The target is a LuxR family transcriptional regulator from Sphaerochaeta.

Target sequence: MNHETILLYHNTFERERMLSRLASYPQLRLQVYHLGAVPAGNESRNYICYCSDLPSAVQMKRRLSSQNLLIFCPKPMKMMCSLLEDQSTIVLSLTCSEPLLEMMLGRFLSGPHPNDGVNEHPVVLTKRENQVLTLMVSGQDTRQIASVLGIKMSTVIAHKKHLFLKSGVHTTSQLIVWALFSLYH

Starting minibinder: SYFSKRERMMMAGILILEFFPESTKEIAEGKKEGLSIEEILERIIENLQKRSNSEEVELIVKVYYGLL

Computed backbone of the complex, before any changes:
């Protein structure tokens, strides 16, 4: 199956805003549809949509639960909608910076794809990643973690980068909640 | 269109840590005591309600209990 991306919109304003942000990324191979016209038989596809609030984002994620999903949202909703981030879901503010957009689209295109049949692997953390995460949960910052573990701050930053990549979230608060619900019961 | 209990707990947890980052200590403490995530979040929310009637605490309560 190819890597076409389906862009879903409610209204022309949403469509125009998303298309404006995505114009520089022809590698997306966008196929644009109104939400009511979602094509049948498009399993294992990449989807991009806009959600104005958390309830609509939850509904969209439920509809597309087996799909690779990028949700744009208003900046004030970014924190709440980012709760939905995981290995198959990315959330971005529609006004995010161009460097962040480029990086996250790269992750989106190379992330789990439902059609490959191998995206069910559990998240595996290294020993150091677990140590760093545990200290983050206890409220320690990068300098404190480096001191406790006896490693350089740059090494802690690298472990944090891997934690964010593996978890699919972008903030320490999100990572802690992710850990509480995904790894610690 | 209703949020699940898990979704509400996750949303409330994020809000708690964004508005009251010191709550990480209460999370760590509850885990050491063997409390469930639900028990930890409810304890934090109860303590916040005792200390404040702020708009932030009201939002957390509404999200956690599905009152939005």
């Amino acid at each position: 199956m190819n890597h076409e991306t389906i862009l879903l919109y409610h209204n022309t304003f949403e469509r125009e805003r998303m298309l404006s942000r995505l114009a520089s990324y022809p590698q997306l191979r966008l196929q644009v549809y109104h939400l009511g016209a979602v094509p049948a038989g498009n399993e294992s596809r990449n989807y991009i949509c806009y959600c104005s609030d958390l309830p609509s984002a939850v509904q969209m994620k439920r509809r597309l639960s087996s799909q690779n999903l990028l949700i744009f949202c208003p900046k004030p909703m970014k924190m709440m909608c980012s709760l939905l981030e995981d290995q198959s879901t990315i959330v971005l503010s529609l006004t995010c910076s161009e460097p962040l957009l480029e990086m996250m689209l790269g992750r989106f295109l190379s992330g789990p794809h439902p059609n490959d049949g191998v995206n069910e692997h559990p998240v595996v953390l290294t020993k150091r990643e677990n140590q760093v995460l545990t200290l983050m949960v206890s409220g320690q910052d990068t300098r404190q973690i480096a001191s406790v573990l006896g490693i350089k701050m740059s090494t802690v930053i690298a472990h944090k980068k891997h934690l964010f990549l593996k978890s699919g979230v972008h903030t320490t608060s999100q990572l802690i909640v992710w850990a509480l619900f995904s790894l610690y019961h | 269109s209703y949020f699940s209990k898990r979704e509400r707990m996750m949303m409330a947890g994020i809000l708690i840590l964004e508005f009251f980052p010191e709550s990480t200590k209460e999370i760590a403490e509850g885990k050491k005591e063997g409390l469930s995530i639900e028990e930890i979040l409810e304890r934090i929310i109860e303590n916040l309600q005792k200390r404040s009637n702020s708009e932030e605490v009201e939002l957390i309560v509404k999200v956690y209990y599905g009152l939005l």

All structures and effects on binding described here come from computation, not experiment.

## Variant 1

Introducing p.Ile14Phe/p.Glu18Arg into the binder lowers predicted affinity. In the starting design, these helix 1 residues meet the target, Ile14 at Met79, Gln174 and Val177, and Glu18 at Ser173. The variant cannot be placed reliably; added bulk or the reversed charge may be responsible.

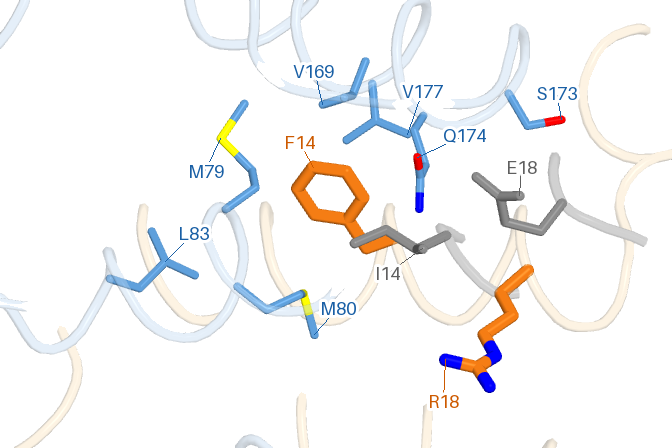
p.Ile14Phe/p.Glu18Arg near target Met79, Ser173, Gln174 and Val177, with old side chains gray, new ones orange and target residues blue. Dashes in these pictures mark polar contacts in a single prediction; only those that persist from model to model count as bonds in the text.

## Variant 2

Predicted binding after p.Phe3Glu/p.Leu17Phe is reduced, and the binder's position becomes uncertain. Phe3, in the N-terminal loop, lies against target Leu54 and Val58, a nonpolar patch likely to disfavor a carboxylate. Leu17 in helix 1 meets target Ser173 and Ile176, where a ring may fit poorly.

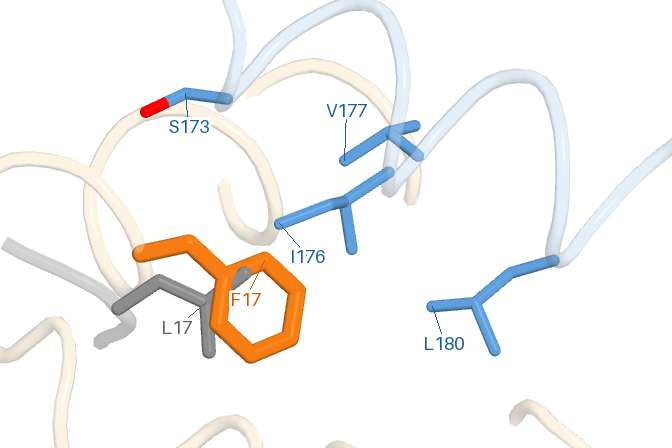
p.Leu17Phe with target Ser173, Ile176, Val177 and Leu180.

## Variant 3

The p.Lys31Tyr/p.Ile37Leu pair is expected to weaken the complex. Lys31 in helix 2 only grazes target Leu180 and Tyr184, while Ile37 in helix 3 rests against target Leu180, Phe181 and His185. No dependable arrangement emerges, so a bulky ring at 31 cannot be separated from altered branching at 37.

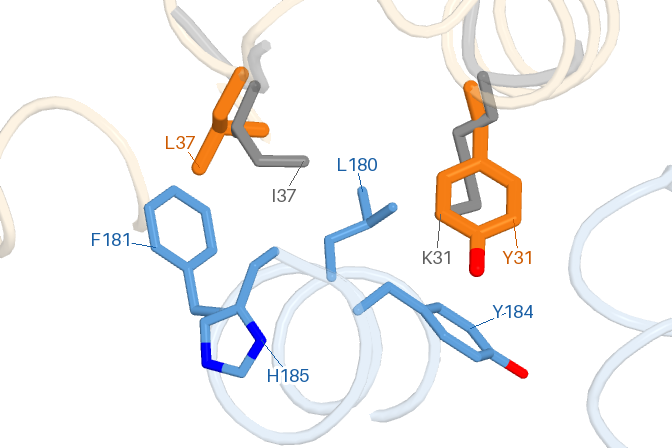
p.Lys31Tyr/p.Ile37Leu laid onto the earlier design's pose, with target Leu180, Phe181, Tyr184 and His185.

## Variant 4

For p.Glu7Lys/p.Leu17Gln, the computed result is a loss relative to the current lead, with no well-defined binding mode. Glu7 in helix 1 merely brushes target Leu83. The likelier cause is Gln17, which puts a polar amide where leucine covers target Ile176.

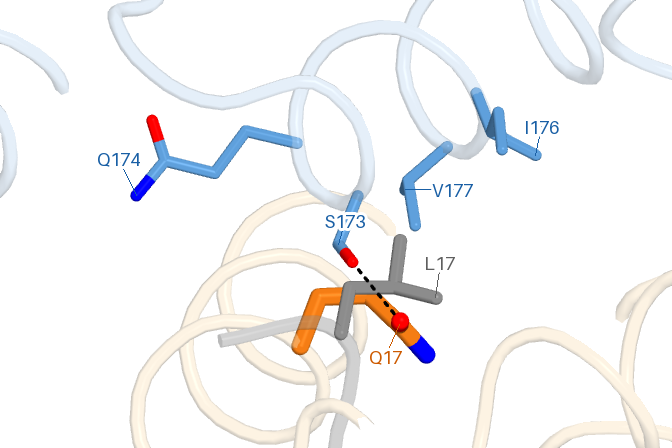
p.Leu17Gln with target Ser173, Gln174, Ile176 and Val177.

## Variant 5

In the model, p.Met10Glu/p.Ile27Pro appears detrimental to binding. Met10 in helix 1 contacts target Val177 and Phe181, and Ile27 contacts target Leu180. The variant's placement is unresolved, but proline lacks a backbone amide hydrogen and plausibly disrupts helix 2.

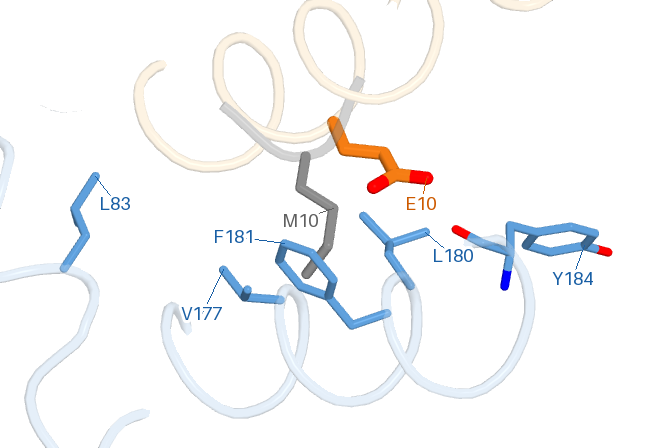
p.Met10Glu with target Leu83, Val177 and Phe181.

## Variant 6

In the p.Glu7Lys/p.Glu18Asn variant, the binder's predicted hold is about unchanged, and the starting design remains the current lead. Lys7 hydrogen-bonds to the backbone of target Leu83, while Asn18 leaves target Ser173 and only skims Met79. Binder Leu68 gains target Val58 and Arg62, but Phe3 loses target Leu54 and Met11 loses target Met80. The tolerance of Lys7 here points further toward Gln17 in variant 4.

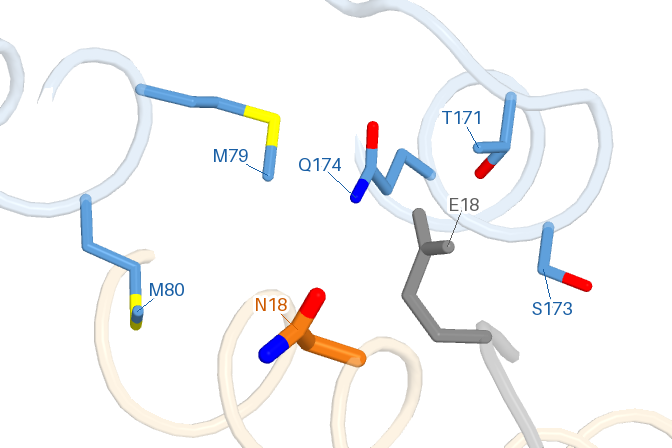
p.Glu18Asn with target Met79, Thr171 and Ser173.

## Variant 7

With p.Met10Glu/p.Glu18Asp in the binder, predicted affinity rises, and both mutations enter the current lead. Asp18 lies against target Met79 and hydrogen-bonds to Ser173, whose hydroxyl suits a carboxylate. Glu10 retains target Val177 and Phe181, presumably through its methylenes, which makes proline the likelier problem in variant 5. Elsewhere, binder Tyr2 gains target Pro55 and Arg62, Ile14 gains target Ser173, and Met11 releases target Met80.

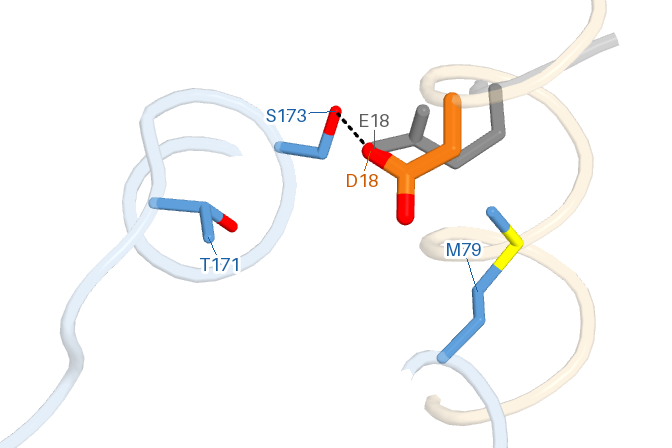
p.Glu18Asp with target Met79, Thr171 and Ser173.

## Variant 8

Modelled binding after p.Tyr2Leu/p.Ser36Leu is sharply reduced, leaving no trustworthy placement. Tyr2 in the N-terminal loop rests on target Pro55 and hydrogen-bonds to Arg62 through its own backbone, which leucine could also do. Ser36, another loop residue, has no persistent target contact. Losing the ring or disturbing the loop at 36 may contribute, but the contacts do not settle this.

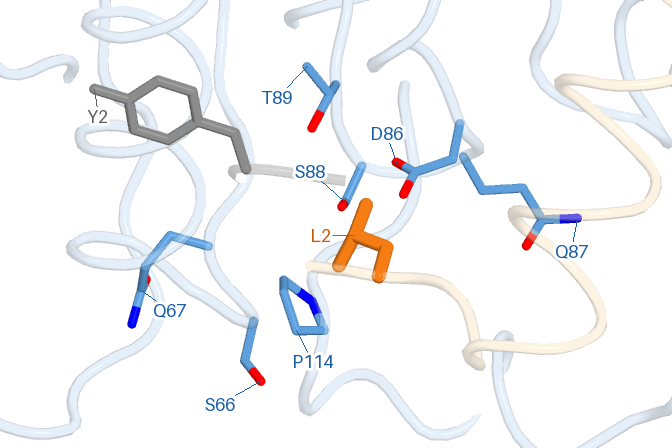
p.Tyr2Leu laid onto the earlier design's pose, with target Ser66, Gln67, Asp86 and Gln87.

## Variant 9

The p.Glu10Ala/p.Met11Ile pair is expected to weaken the complex greatly, and its geometry is uncertain. Alanine may be too short to cover target Val177 and Phe181 as Glu10 does. Beta-branched isoleucine may also fit less well than flexible Met11 where helix 1 meets target Leu83.

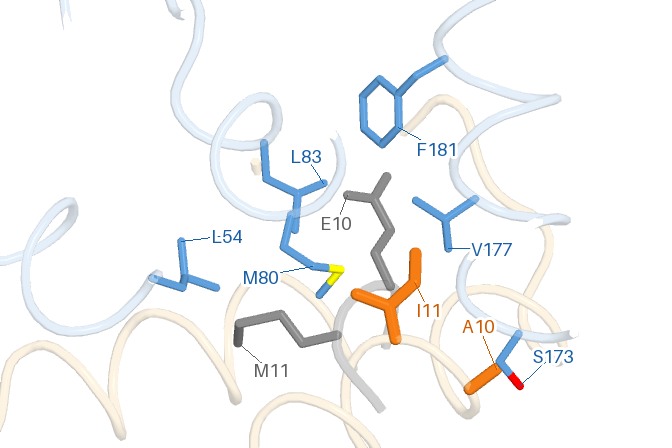
p.Glu10Ala/p.Met11Ile with target Met80, Leu83, Val177 and Phe181.

## Variant 10

For p.Thr24Leu/p.Lys31Val, the computed result is a gain over the current lead, and both helix 2 mutations are kept. Leu24 preserves threonine's contact with target Gly139 and also reaches Ile176. Val31 meets target Tyr184, as Lys31 does by this stage. Added nonpolar packing at 24 is a plausible explanation, although neither mutation is tested alone.

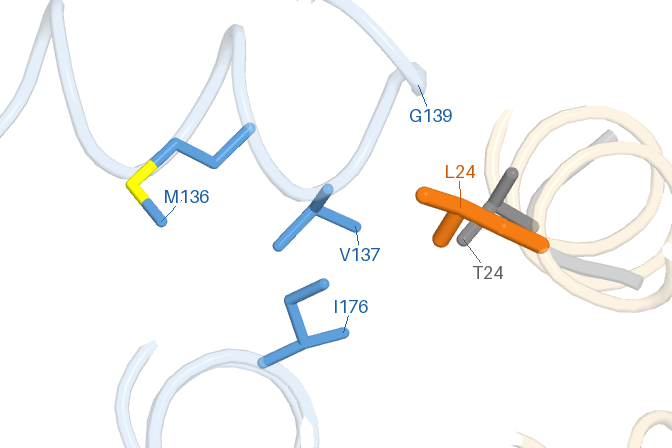
p.Thr24Leu with target Met136, Val137, Gly139 and Ile176.

## Variant 11

By prediction, p.Ala28Glu/p.Val63Ala appears highly detrimental to binding, and the binder finds no reliable position. Ala28 in helix 2 sits against target Ser138, possibly with little room for glutamate. Val63 in helix 4 touches target Met80, which alanine may not reach.

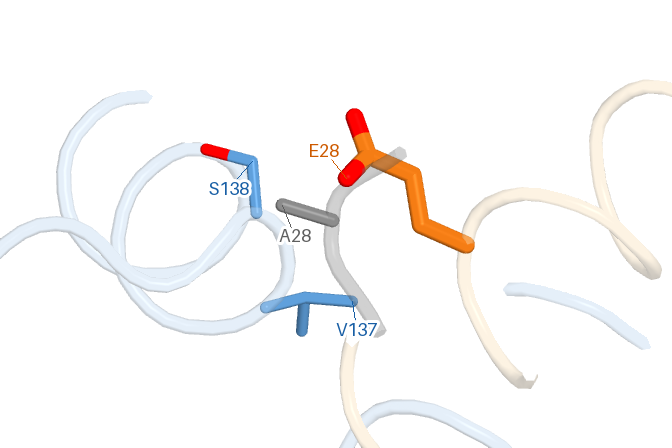
p.Ala28Glu with target Val137 and Ser138.

## Variant 12

In the p.Arg6Lys/p.Leu15Val variant, the binder's predicted hold is much weaker. Both sites lie in helix 1. Lys6 preserves arginine's contact with target Phe181, whereas Val15 trades leucine's contacts with target Met79 and Met80 for Leu83. This suggests that valine is too short for the methionine patch, though Lys6 may share responsibility.

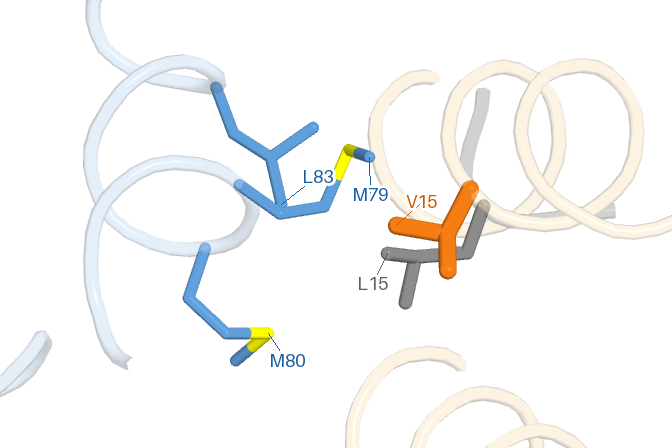
p.Leu15Val with target Met79, Met80 and Leu83.

## Variant 13

Introducing p.Tyr2Glu/p.Leu59Thr leaves predicted affinity roughly level, and neither mutation is retained. Tyr2 now stacks against and hydrogen-bonds to target Arg62, which Glu2 hardly reaches despite its opposite charge. Thr59 in helix 4 keeps leucine's contact with target Met80, while binder Leu15 loses target Met79. Tyrosine at 2 thus seems dispensable here, so ring loss alone is a doubtful explanation for variant 8.

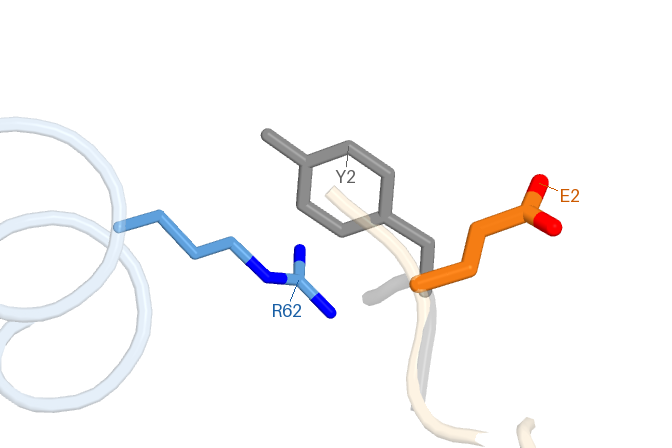
p.Tyr2Glu with target Arg62, the old binder laid onto the new pose.

## Variant 14

Predicted binding after p.Glu10Ile/p.Phe19Trp is reduced. Ile10 keeps target Val177 and Phe181 and adds Leu83, and binder Met11 gains target Leu54. However, Trp19 in helix 1 fails to sustain phenylalanine's contact with target Met79. Binder Leu15 also loses that methionine, and Leu59 and Val63 lose target Met80, suggesting that the larger ring unsettles this patch.

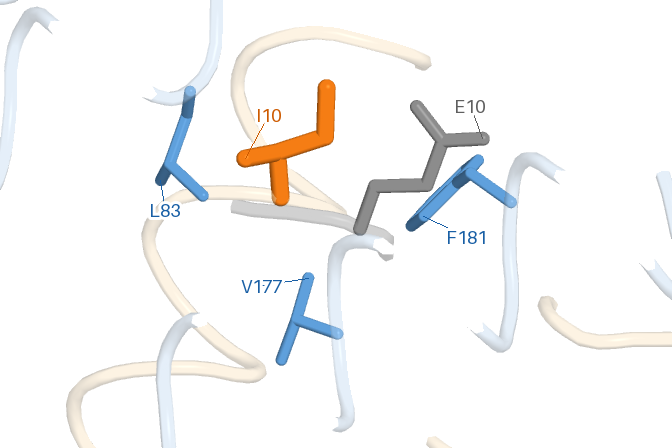
p.Glu10Ile with target Leu83, Val177 and Phe181.

## Variant 15

The p.Phe3Glu/p.Ala28Leu pair is expected to weaken the complex severely, with no credible binding mode. Glutamate again replaces the ring lying on target Leu54 and Val58, and leucine may crowd target Ser138. Together with variants 2 and 11, this hints that 3 should stay hydrophobic and 28 small, though neither position is isolated.

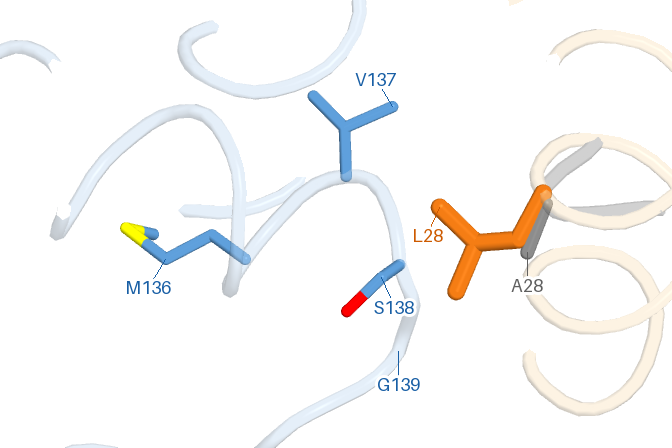
p.Ala28Leu laid onto the earlier design's pose, with target Val137, Ser138 and Gly139.

## Variant 16

For p.Asp18Glu/p.Leu59Met, the computed result is a gain over the current lead, and both mutations are kept. The restored Glu18 retains target Met79 and the hydrogen bond to Ser173, and now also packs against that serine. Flexible Met59 shifts from target Met80 to Leu54 and Pro55, a nonpolar surface that should suit it. Binder Tyr2 gains target Lys61, Leu15 gains target Leu83, Phe3 exchanges target Leu54 for Leu84, and Val63 releases target Met80.

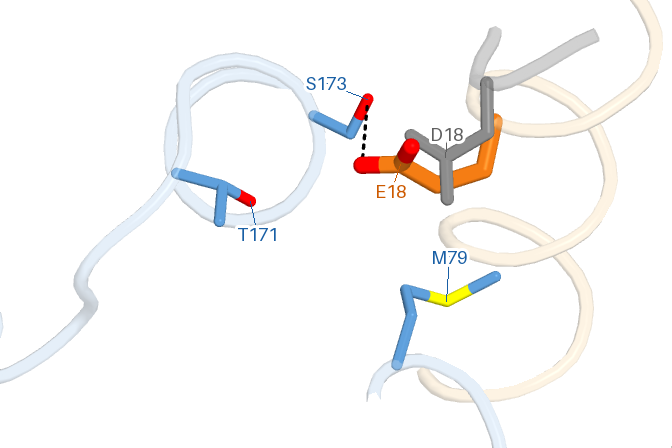
p.Asp18Glu with target Met79, Thr171 and Ser173.

## Final design and target preferences

Variant 16 is the best design overall, with a confidently modelled interface and much stronger predicted binding than the start. Its net changes are p.Met10Glu/p.Thr24Leu/p.Lys31Val/p.Leu59Met.

Final sequence: SYFSKRERMEMAGILILEFFPESLKEIAEGVKEGLSIEEILERIIENLQKRSNSEEVEMIVKVYYGLL

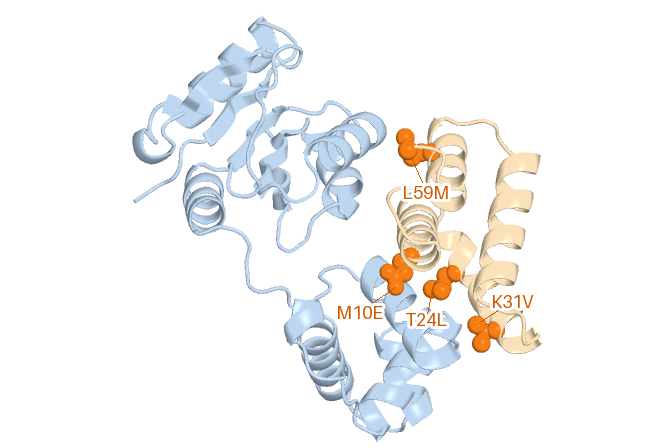
The final complex, target pale blue and binder pale orange, with side chains that differ from the start as orange spheres.

The predictions favor a largely hydrophobic interface centered on binder helix 1, although paired mutations make each preference an inference. Met11, Ile14, Leu15 and Phe19 cover the target surface around Met79, Met80 and Leu83, while Leu17 meets target Ile176. Arg6, Met9 and Glu10 lie against target Phe181, with position 10 apparently needing more reach than alanine offers. Position 18 favors an acidic side chain that can hydrogen-bond to target Ser173.

Around this core, the models favor aliphatic binder residues at 24, 27, 31 and 37, facing target Ile176, Leu180 and Tyr184, and a small residue at 28 against target Ser138. Nonpolar Phe3, Met59 and Leu68 together cover target Leu54, Pro55 and Val58.

The changes to avoid, by prediction, are chiefly proline in helix 2, glutamate at 3, glutamine at 17, arginine at 18, shorter side chains at 10 or 15, and added bulk at 14, 17, 19 or 28.